# Antibody side chains at a helical face of acylphosphatase

A surface that mixes charged and nonpolar groups poses a chemical problem: a binder must cover the nonpolar patches while replacing the hydrogen bonds that buried polar groups lose from water. The target here, an acylphosphatase from Acidobacteriota, presented such a surface to an antibody Fv. All structures and binding effects were predicted by computation, and none was measured.

Target: MHVSRRYVISGRVQGVGFRYFTQDAAVREDVCGWVRNMADGRVEVEAEGETEAVQRFEIRVRCGPPGARVDGVETTDRGVGVVSDPTPAPRRRNTGFAIR

Starting Fv: VH: QVQLVQSGGEVKKPGASVKVSCKASGYTFTKHLISWVRQAPGQGLEWMGWILPSSGLANYEQKFQGRVTMTTDTSTGTAYMELRSLTSDDTAVYYCARNSPDMPNDDYEMPMDVWGQGTTVTVSS VL: DIQLTQSPDSLAVSLGERATINCKSSQSLYSLYYKKNDLAWYQQKPGQPPKLLIYWASIRASGVPDRFSGSGSGTDFTLTISSLQAEDVAVYYCQQYYKGPITFGGGTKVDIK

Backbone model:
Amino acid sequence: MHVSRRYVISGRVQGVGFRYFTQDAAVREDVCGWVRNMADGRVEVEAEGETEAVQRFEIRVRCGPPGARVDGVETTDRGVGVVSDPTPAPRRRNTGFAIR
Amino acid sequence: QVQLVQSGGEVKKPGASVKVSCKASGYTFTKHLISWVRQAPGQGLEWMGWILPSSGLANYEQKFQGRVTMTTDTSTGTAYMELRSLTSDDTAVYYCARNSPDMPNDDYEMPMDVWGQGTTVTVSS
Amino acid sequence: DIQLTQSPDSLAVSLGERATINCKSSQSLYSLYYKKNDLAWYQQKPGQPPKLLIYWASIRASGVPDRFSGSGSGTDFTLTISSLQAEDVAVYYCQQYYKGPITFGGGTKVDIK
Repeated sequence: MHVSRRYVISGRVQGVGFRYFTQDAAVREDVCGWVRNMADGRVEVEAEGETEAVQRFEIRVRCGPPGARVDGVETTDRGVGVVSDPTPAPRRRNTGFAIR
Repeated sequence: QVQLVQSGGEVKKPGASVKVSCKASGYTFTKHLISWVRQAPGQGLEWMGWILPSSGLANYEQKFQGRVTMTTDTSTGTAYMELRSLTSDDTAVYYCARNSPDMPNDDYEMPMDVWGQGTTVTVSS
Repeated sequence: DIQLTQSPDSLAVSLGERATINCKSSQSLYSLYYKKNDLAWYQQKPGQPPKLLIYWASIRASGVPDRFSGSGSGTDFTLTISSLQAEDVAVYYCQQYYKGPITFGGGTKVDIK
């Protein structure tokens, strides 16, 4: 089963290596998507992959890297087969996980 | 001192369920994953799954999916593993273990640094 | 799933001699974030739970004697006991924590010759 989810993570999550930690977690689990810092101090993640892989990825993100404090995670289920951009920008061909 | 203390051994009939408890002390229970690992007599170690107490989210190894439920009670610092529809193949020692040591620069998902004493579950007719 | 293959299945070593145990992973265990290999070694004596010896392939856990060392990277890893003691008679397991599901090697039984 293929799922897509969006996470908004609050706490002490910026300036602690959170985005690189998240990218590493995605690479390990073969999860595609992206992570970015939000202007309000939160971190936003979009993740897509096999259901079990996304679940393992989510657990890592909820734990966070050393030095982070994850106070909350808002989760939005984006469903199955997320509609991709019909005119893909010059992106990596192997659908990786980007830091934005 | 970090410690995991498990409930006592059990004898079960095929088709029954077993629920093993694991009481944690000496650390911040919600900061660490708890894994459950079993070992059949004379066999190697078999990871069953883990749970993050802060969220209640769990992942299970495929062969246990549908038969196992892992839960926690954060007010008592206790983890639970329930295995249903037991067969003689489920006879084993069941361990709980804390993932990731409490070290500043370590990967959150470090290996299991503290183990419970084990709970023997025997399934026989 | 990541498979770990240990070799040998068992070995007998004279007291004071070197014991060498190998673990081979079906894929790389290298963490991009930590720049280390997510491979651990455990010791299990009869009737006891496993005890963590080595993590990140080469770092001794607290309280582990200097005679235990880990080495290797990527897919090939080694546990070495430089001078075998009587209390080292046990089964040794490698374990990867790079990717779920968590997996163990099949174990290597170490006995005194």

Numbering is sequential along each chain. Binder residues carry VH or VL, and unlabelled residues belong to the target. Each mutant was compared with the baseline, the best design up to that point.

## The VL loops and the VH rim

The first mutant placed tyrosine at VH Ser55, glycine at VH Asn105, threonine at VH Tyr108 and leucine at VL Tyr33. The old residues had met, respectively, Arg62, the edge of Pro66, Cys63, and a patch formed by Tyr20, Phe21 and Asp24. Predicted engagement was impaired. No reliable pose emerged, so losing the aromatic ring over that patch was only one possible cause.

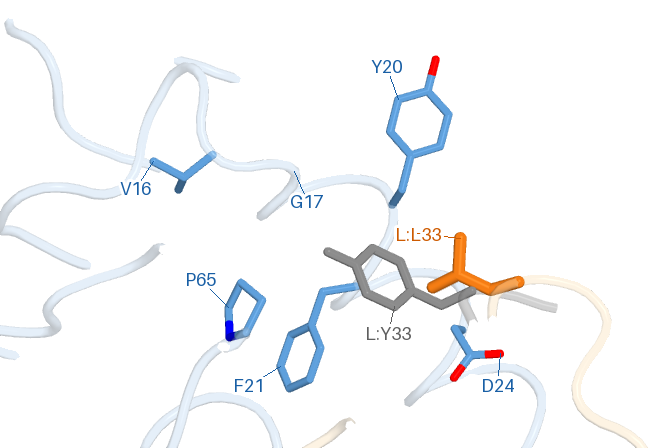
Leucine in place of VL Tyr33 near Tyr20, Phe21 and Asp24, with the old side chain gray, the new one orange and target residues blue. Here and below, any dashes link polar atoms that lie close in one sampled model; the text counts only contacts that most of the models share.

Mutant 2 had phenylalanine in place of both VL Tyr33, on that patch, and VL Tyr34, against Pro66. The pair was predicted to help binding and became the baseline. Both rings kept their partners, while VL Phe33 added Pro65 and VL Phe34 added Phe21. Without hydroxyls, they probably settled more easily against this nonpolar surface.

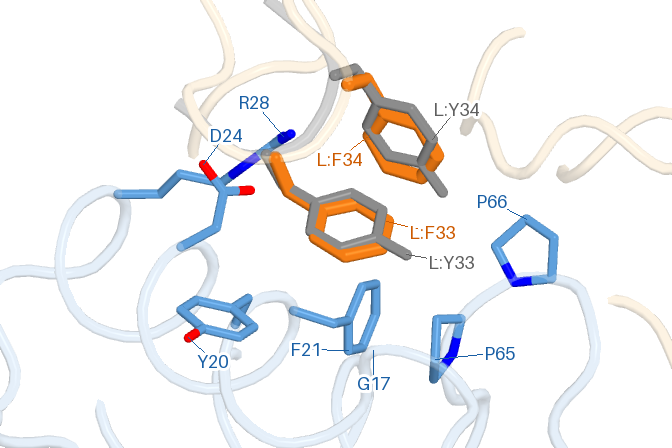
Phenylalanines in place of VL Tyr33 and VL Tyr34 near Tyr20, Phe21, Pro65 and Pro66.

Mutant 3 combined arginine in place of VH Leu57, tryptophan in place of VH Asp107, phenylalanine in place of VH Tyr108 and glycine in place of VL Phe33. The leucine had lain against Glu58, Ile59 and Arg62, and the others around Phe21 and the prolines. This binder was predicted to stick far worse than the baseline. Its pose was uncertain, but removing a ring and bringing positive charge near Arg62 were both plausible costs.

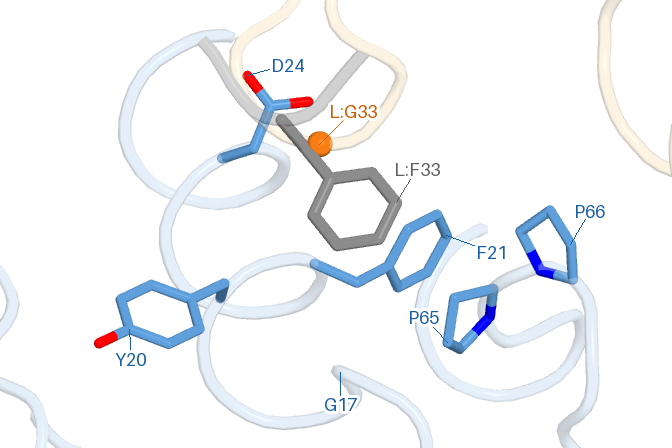
Glycine in place of VL Phe33 near Tyr20, Phe21, Asp24 and Pro65.

Mutant 4 had glycine in place of VH Ser55, which touched Arg62, and isoleucine in place of VL Ser31, which hydrogen-bonded to Asp24 and Arg28. The modelled complex was far looser. No dependable pose was available, though isoleucine could not have supplied the serine's side-chain hydrogen bonds.

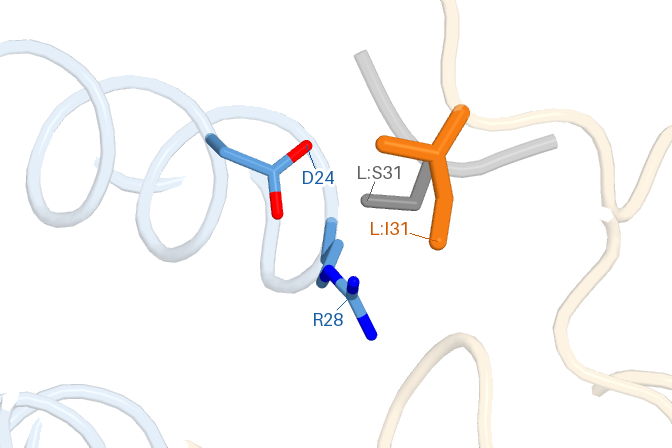
Isoleucine in place of VL Ser31 near Asp24 and Arg28, laid onto the earlier design's pose.

Mutant 5 put tryptophan in place of VH Tyr108, glutamate in place of VL Asp38, aspartate in place of VL Tyr98 and methionine in place of VL Lys99. VH Tyr108 had touched Phe21 and Pro66, while the VL residues surrounded Arg28, VL Asp38 through a salt bridge. Predicted engagement was severely impaired. The binder could not be placed with confidence, perhaps because the fit around Arg28 had been disrupted.

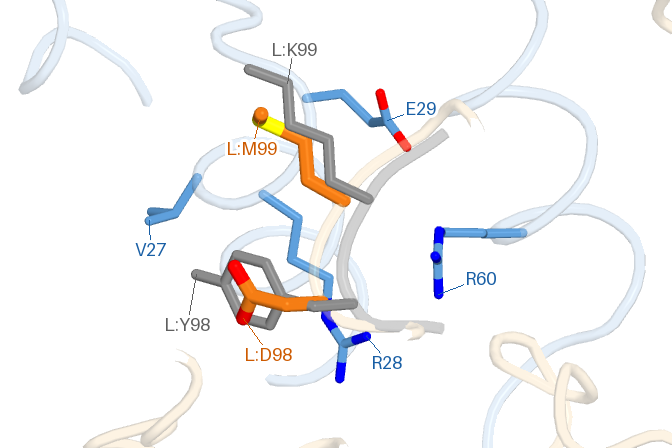
Aspartate in place of VL Tyr98 and methionine in place of VL Lys99 near Arg28 and Arg60, laid onto the earlier design's pose.

## The VH loops and the proline turn

Mutant 6 carried only tyrosine in place of VH Asp102, which had no stable target contact. The substitution helped predicted binding and was retained. The ring grazed Gly64, Pro65 and Pro66, and VL Lys99 regained a salt bridge with Asp30. An aromatic residue probably suited this uncharged turn better than a carboxylate did.

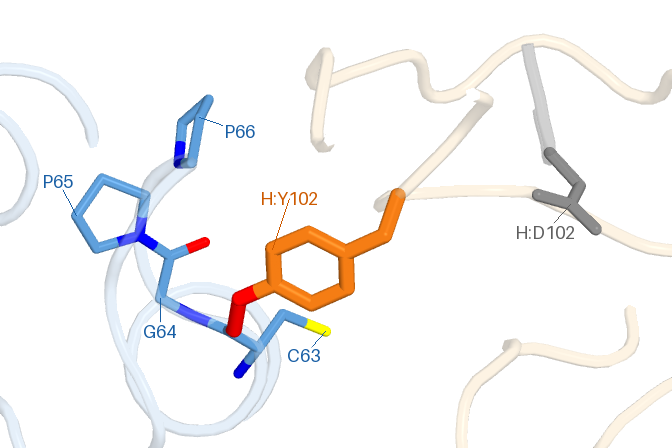
Tyrosine in place of VH Asp102 near Gly64, Pro65 and Pro66, with the old binder laid onto the new pose.

Mutant 7 had isoleucine in place of VH Pro53, which lacked a steady contact, and glycine in place of VH Asp106, which brushed Pro66. It was predicted to stick better and became the baseline. Neither residue gained a partner, and VH Leu33 left Ile59, so the contacts did not explain the gain.

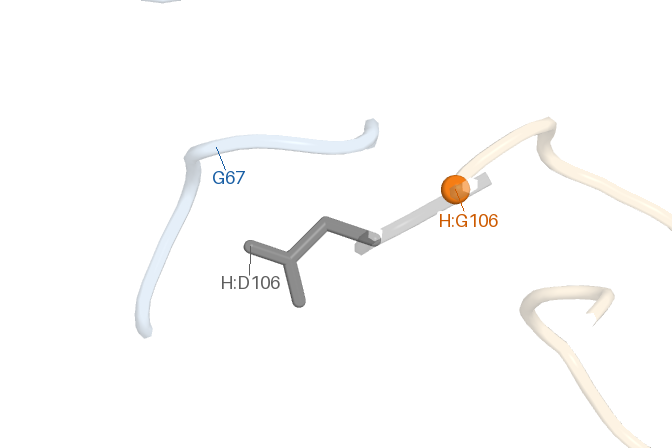
Glycine in place of VH Asp106 near Gly67.

## The charged helices and their flanks

Mutant 8 introduced valine in place of VH His32, threonine in place of VH Ala58, and leucine in place of both VL Tyr97 and VL Gly100. The histidine had no steady contact, the alanine grazed Gln55 and Ile59, and the VL backbones bonded to Arg60 and Glu29, respectively. The predicted complex was tighter, and all four were carried forward. VL Leu100 kept its bond and packed against Arg56, while the VL Leu97 backbone added Arg28. Covering the hydrocarbon stem of Arg56 may have helped, though no substitution was tested alone.

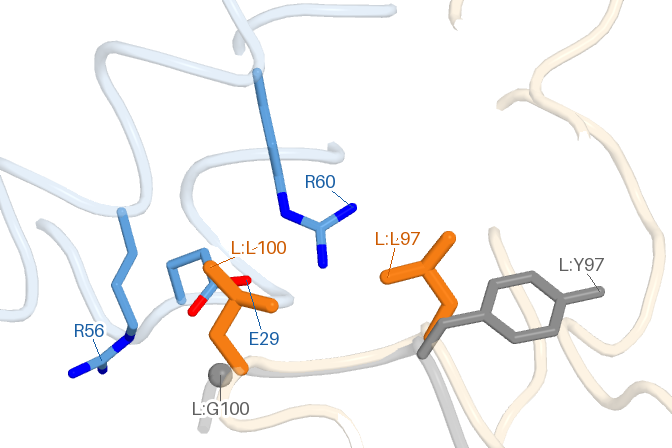
Leucines in place of VL Tyr97 and VL Gly100 near Glu29, Arg56 and Arg60.

Mutant 9 had isoleucine in place of VL Leu32, whose backbone bonded to Asp24, and leucine in place of VL Tyr98, which lay against Arg28 and made backbone bonds to it and Arg60. Engagement was predicted to suffer. VL Ile32 kept its bond, but VL Leu98 lost the one to Arg28. A ring may have positioned this backbone better.

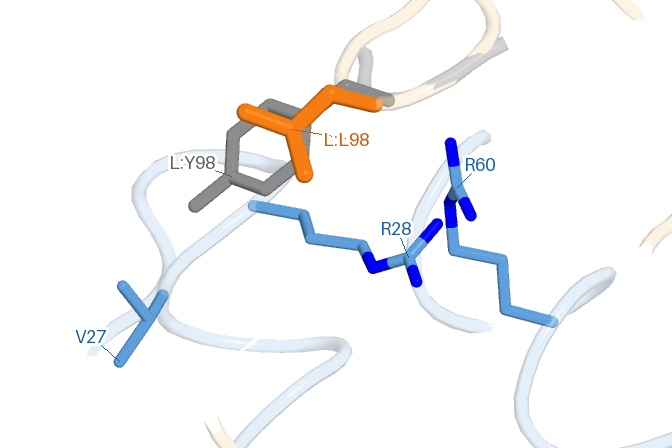
Leucine in place of VL Tyr98 near Val27, Arg28 and Arg60.

Mutant 10 put lysine in place of VL Leu32, beside Asp24, and leucine in place of VL Phe34, which covered Phe21 and Pro66. The pair hindered predicted binding. VL Lys32 held no steady contact, VL Leu34 merely grazed Arg28, and VL Phe33 lost Gly17 and Pro65. The neighbouring rings probably supported each other's placement.

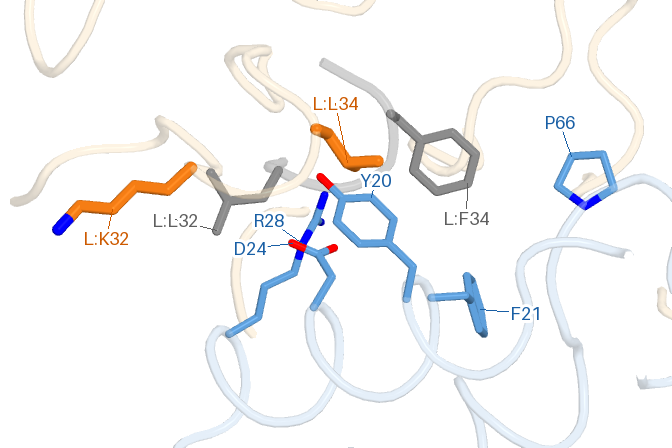
Lysine in place of VL Leu32 and leucine in place of VL Phe34 near Phe21, Asp24, Arg28 and Pro66.

Mutant 11 had alanine in place of VH Thr58, aspartate in place of VH Tyr102, proline in place of VH Gly106 and tyrosine in place of VL Phe33. The threonine had grazed Ile59, the tyrosine lay on Pro66, the glycine had no stable partner, and the phenylalanine reached from Gly17 to Pro65. This binder was expected to stick worse. VH Asp102 left Pro66, and VL Tyr33 lost Gly17 and Pro65, consistent with both positions preferring less polar residues.

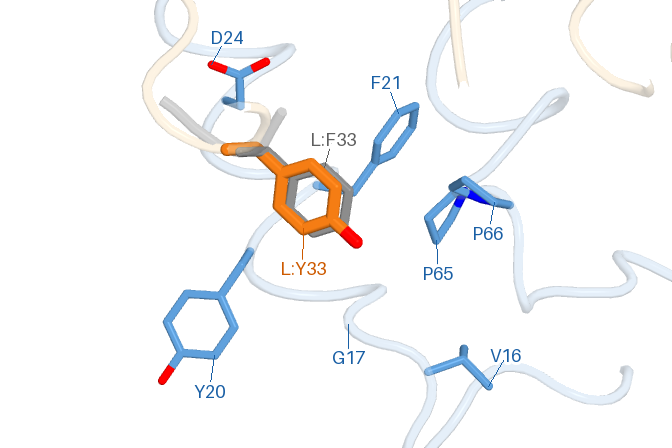
Tyrosine in place of VL Phe33 near Gly17, Tyr20, Phe21, Asp24 and Pro65.

Mutant 12 carried isoleucine in place of VH Leu57, glutamine in place of VH Asn59, glycine in place of VL Leu32 and leucine in place of VL Phe34. The VH pair had held the helix from Gln55 to Arg62, and the VL pair held Asp24, Phe21 and Pro66. The computed complex was much looser. VH Ile57 lost Glu58, VH Gln59 lacked the asparagine's bond to the Gln55 backbone, and both VL residues lost their former partners. Weakening both flanks together probably explained the large effect.

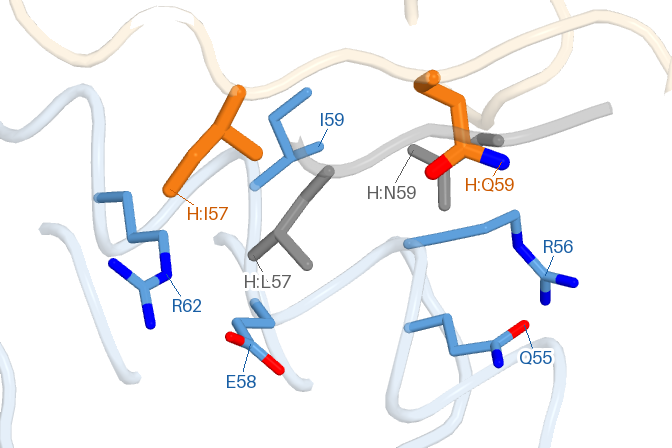
Isoleucine in place of VH Leu57 and glutamine in place of VH Asn59 near Gln55, Arg56, Glu58, Ile59 and Arg62.

Mutant 13 had valine in place of VH Thr58, glutamate in place of VH Asp107, methionine in place of VL Phe34 and tryptophan in place of VL Leu100. The old residues had touched, in order, Ile59 lightly, Pro66, Phe21 and Pro66, and Glu29 and Arg56. Predicted engagement fell sharply. VL Met34 made no lasting contact, and VL Trp100 kept Arg56 but lost the backbone bond to Glu29, possibly because of its bulk.

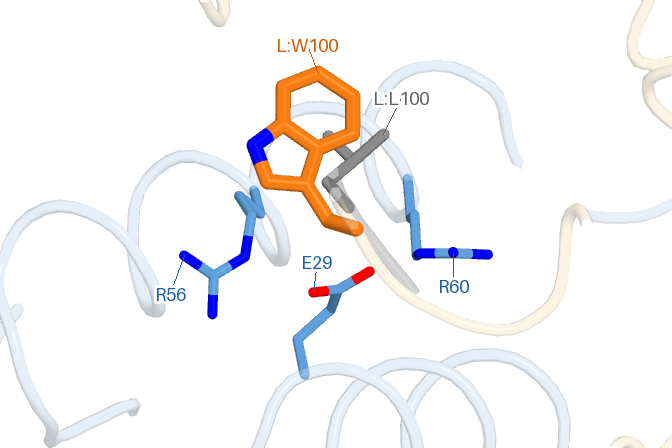
Tryptophan in place of VL Leu100 near Glu29, Arg56 and Arg60.

## Around Asp24, Arg28 and Pro66

Mutant 14 introduced leucine in place of VH Met103, serine in place of VH Tyr108, and arginine in place of both VL Leu32 and VL Leu97. Neither VH residue then had a steady contact, while the VL backbones bonded to Asp24 and to Arg28 and Arg60, respectively. The set was predicted to help binding and became the baseline. Those bonds persisted and VH Ser108 brushed Pro66, but no new salt bridge appeared, leaving the gain unexplained.

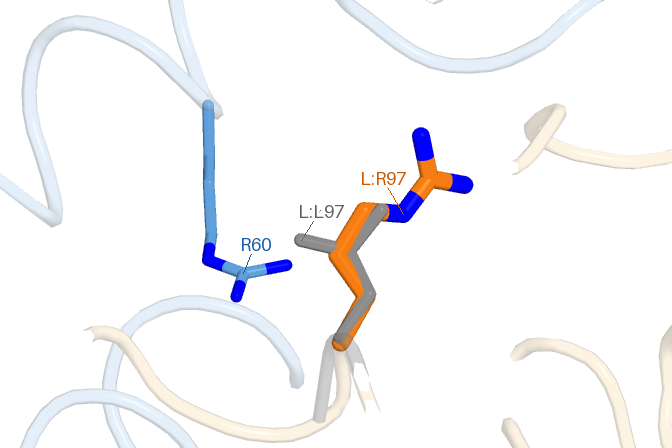
Arginine in place of VL Leu97 near Arg60.

Mutant 15 had only tyrosine in place of VL Ser31, a hydrogen-bond partner of Asp24. It was predicted to stick far worse. The tyrosine lay against Asp24 and Arg28 and bonded to the latter, but the VL Asp38 salt bridge to Arg28 and the VL Arg32 backbone bond to Asp24 vanished. The ring apparently crowded out a polar network.

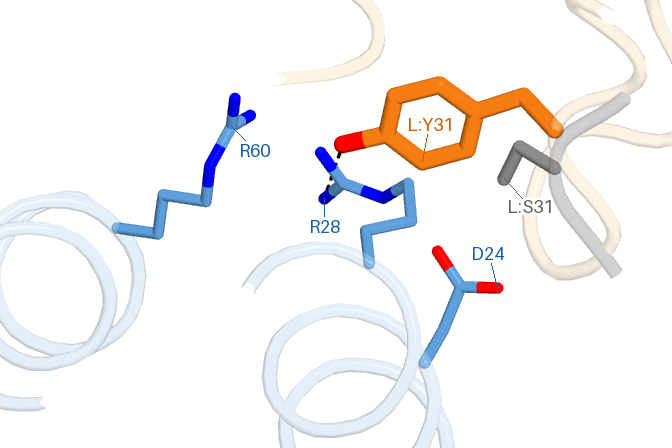
Tyrosine in place of VL Ser31 near Asp24, Arg28 and Arg60.

Mutant 16 put valine in place of VL Ser31, beside Asp24, and phenylalanine in place of VL Tyr98, at Arg28 and Arg60. The modelled complex was looser. VL Phe98 preserved the tyrosine's contacts, whereas VL Val31 touched Arg28 without bonding to Asp24. The missing serine hydroxyl was therefore the likelier cause.

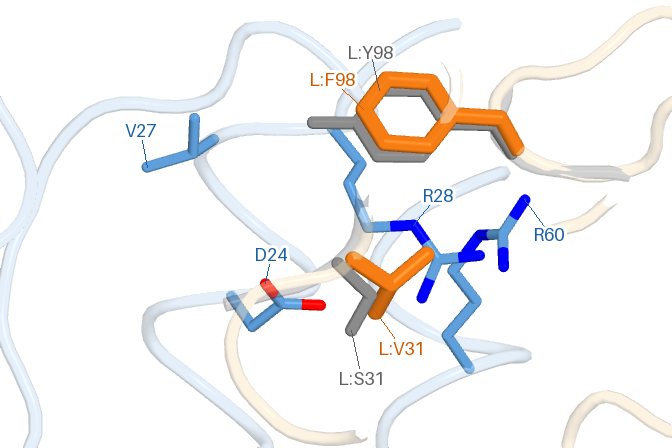
Valine in place of VL Ser31 and phenylalanine in place of VL Tyr98 near Asp24, Arg28 and Arg60.

Mutant 17 had threonine in place of VH Ser108, which grazed Pro66. Predicted engagement was essentially preserved, and the baseline stood. The threonine held no steady contact, suggesting that this light touch mattered little.

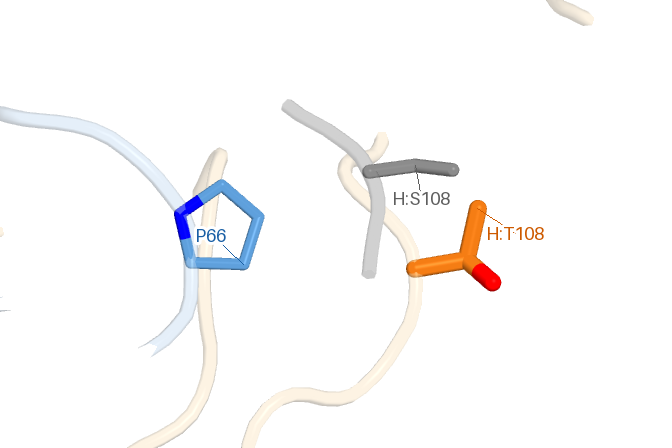
Threonine in place of VH Ser108 near Pro66.

## The interface as a whole

Mutant 14 was the best design overall, with a confidently modelled interface and far better predicted binding than the starting Fv.

Final Fv: VH: QVQLVQSGGEVKKPGASVKVSCKASGYTFTKVLISWVRQAPGQGLEWMGWILISSGLTNYEQKFQGRVTMTTDTSTGTAYMELRSLTSDDTAVYYCARNSPYLPNGDSEMPMDVWGQGTTVTVSS VL: DIQLTQSPDSLAVSLGERATINCKSSQSLYSRFFKKNDLAWYQQKPGQPPKLLIYWASIRASGVPDRFSGSGSGTDFTLTISSLQAEDVAVYYCQQRYKLPITFGGGTKVDIK

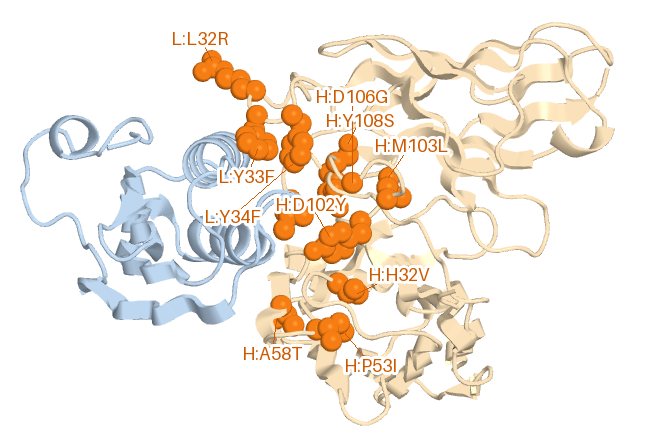
The final complex, with the target pale blue, the binder pale orange and side chains that differ from the start as orange spheres.

The predictions favored phenylalanines at VL 33 and VL 34 over the Tyr20, Phe21 and proline patch, with tyrosine at VH 102 nearby. Around Asp24 and Arg28, they favored a small hydroxyl at VL 31, an aspartate at VL 38 and an aromatic ring at VL 98. The VL 32, 97, 98 and 100 backbones supplied hydrogen bonds that were best left intact. On the other helix, the favored design used leucines at VL 100 against Arg56 and VH 57 against Ile59 and Arg62, with VH Asn59 bonded to the Gln55 backbone.

The predictions argued against bulky or nonpolar residues at VL 31, nonaromatic residues at VL 33, 34 or 98, and aspartate at VH 102. Only the effects of tyrosine at VL 31 and the exchange at VH 102 were isolated, so the other warnings rested on combined substitutions.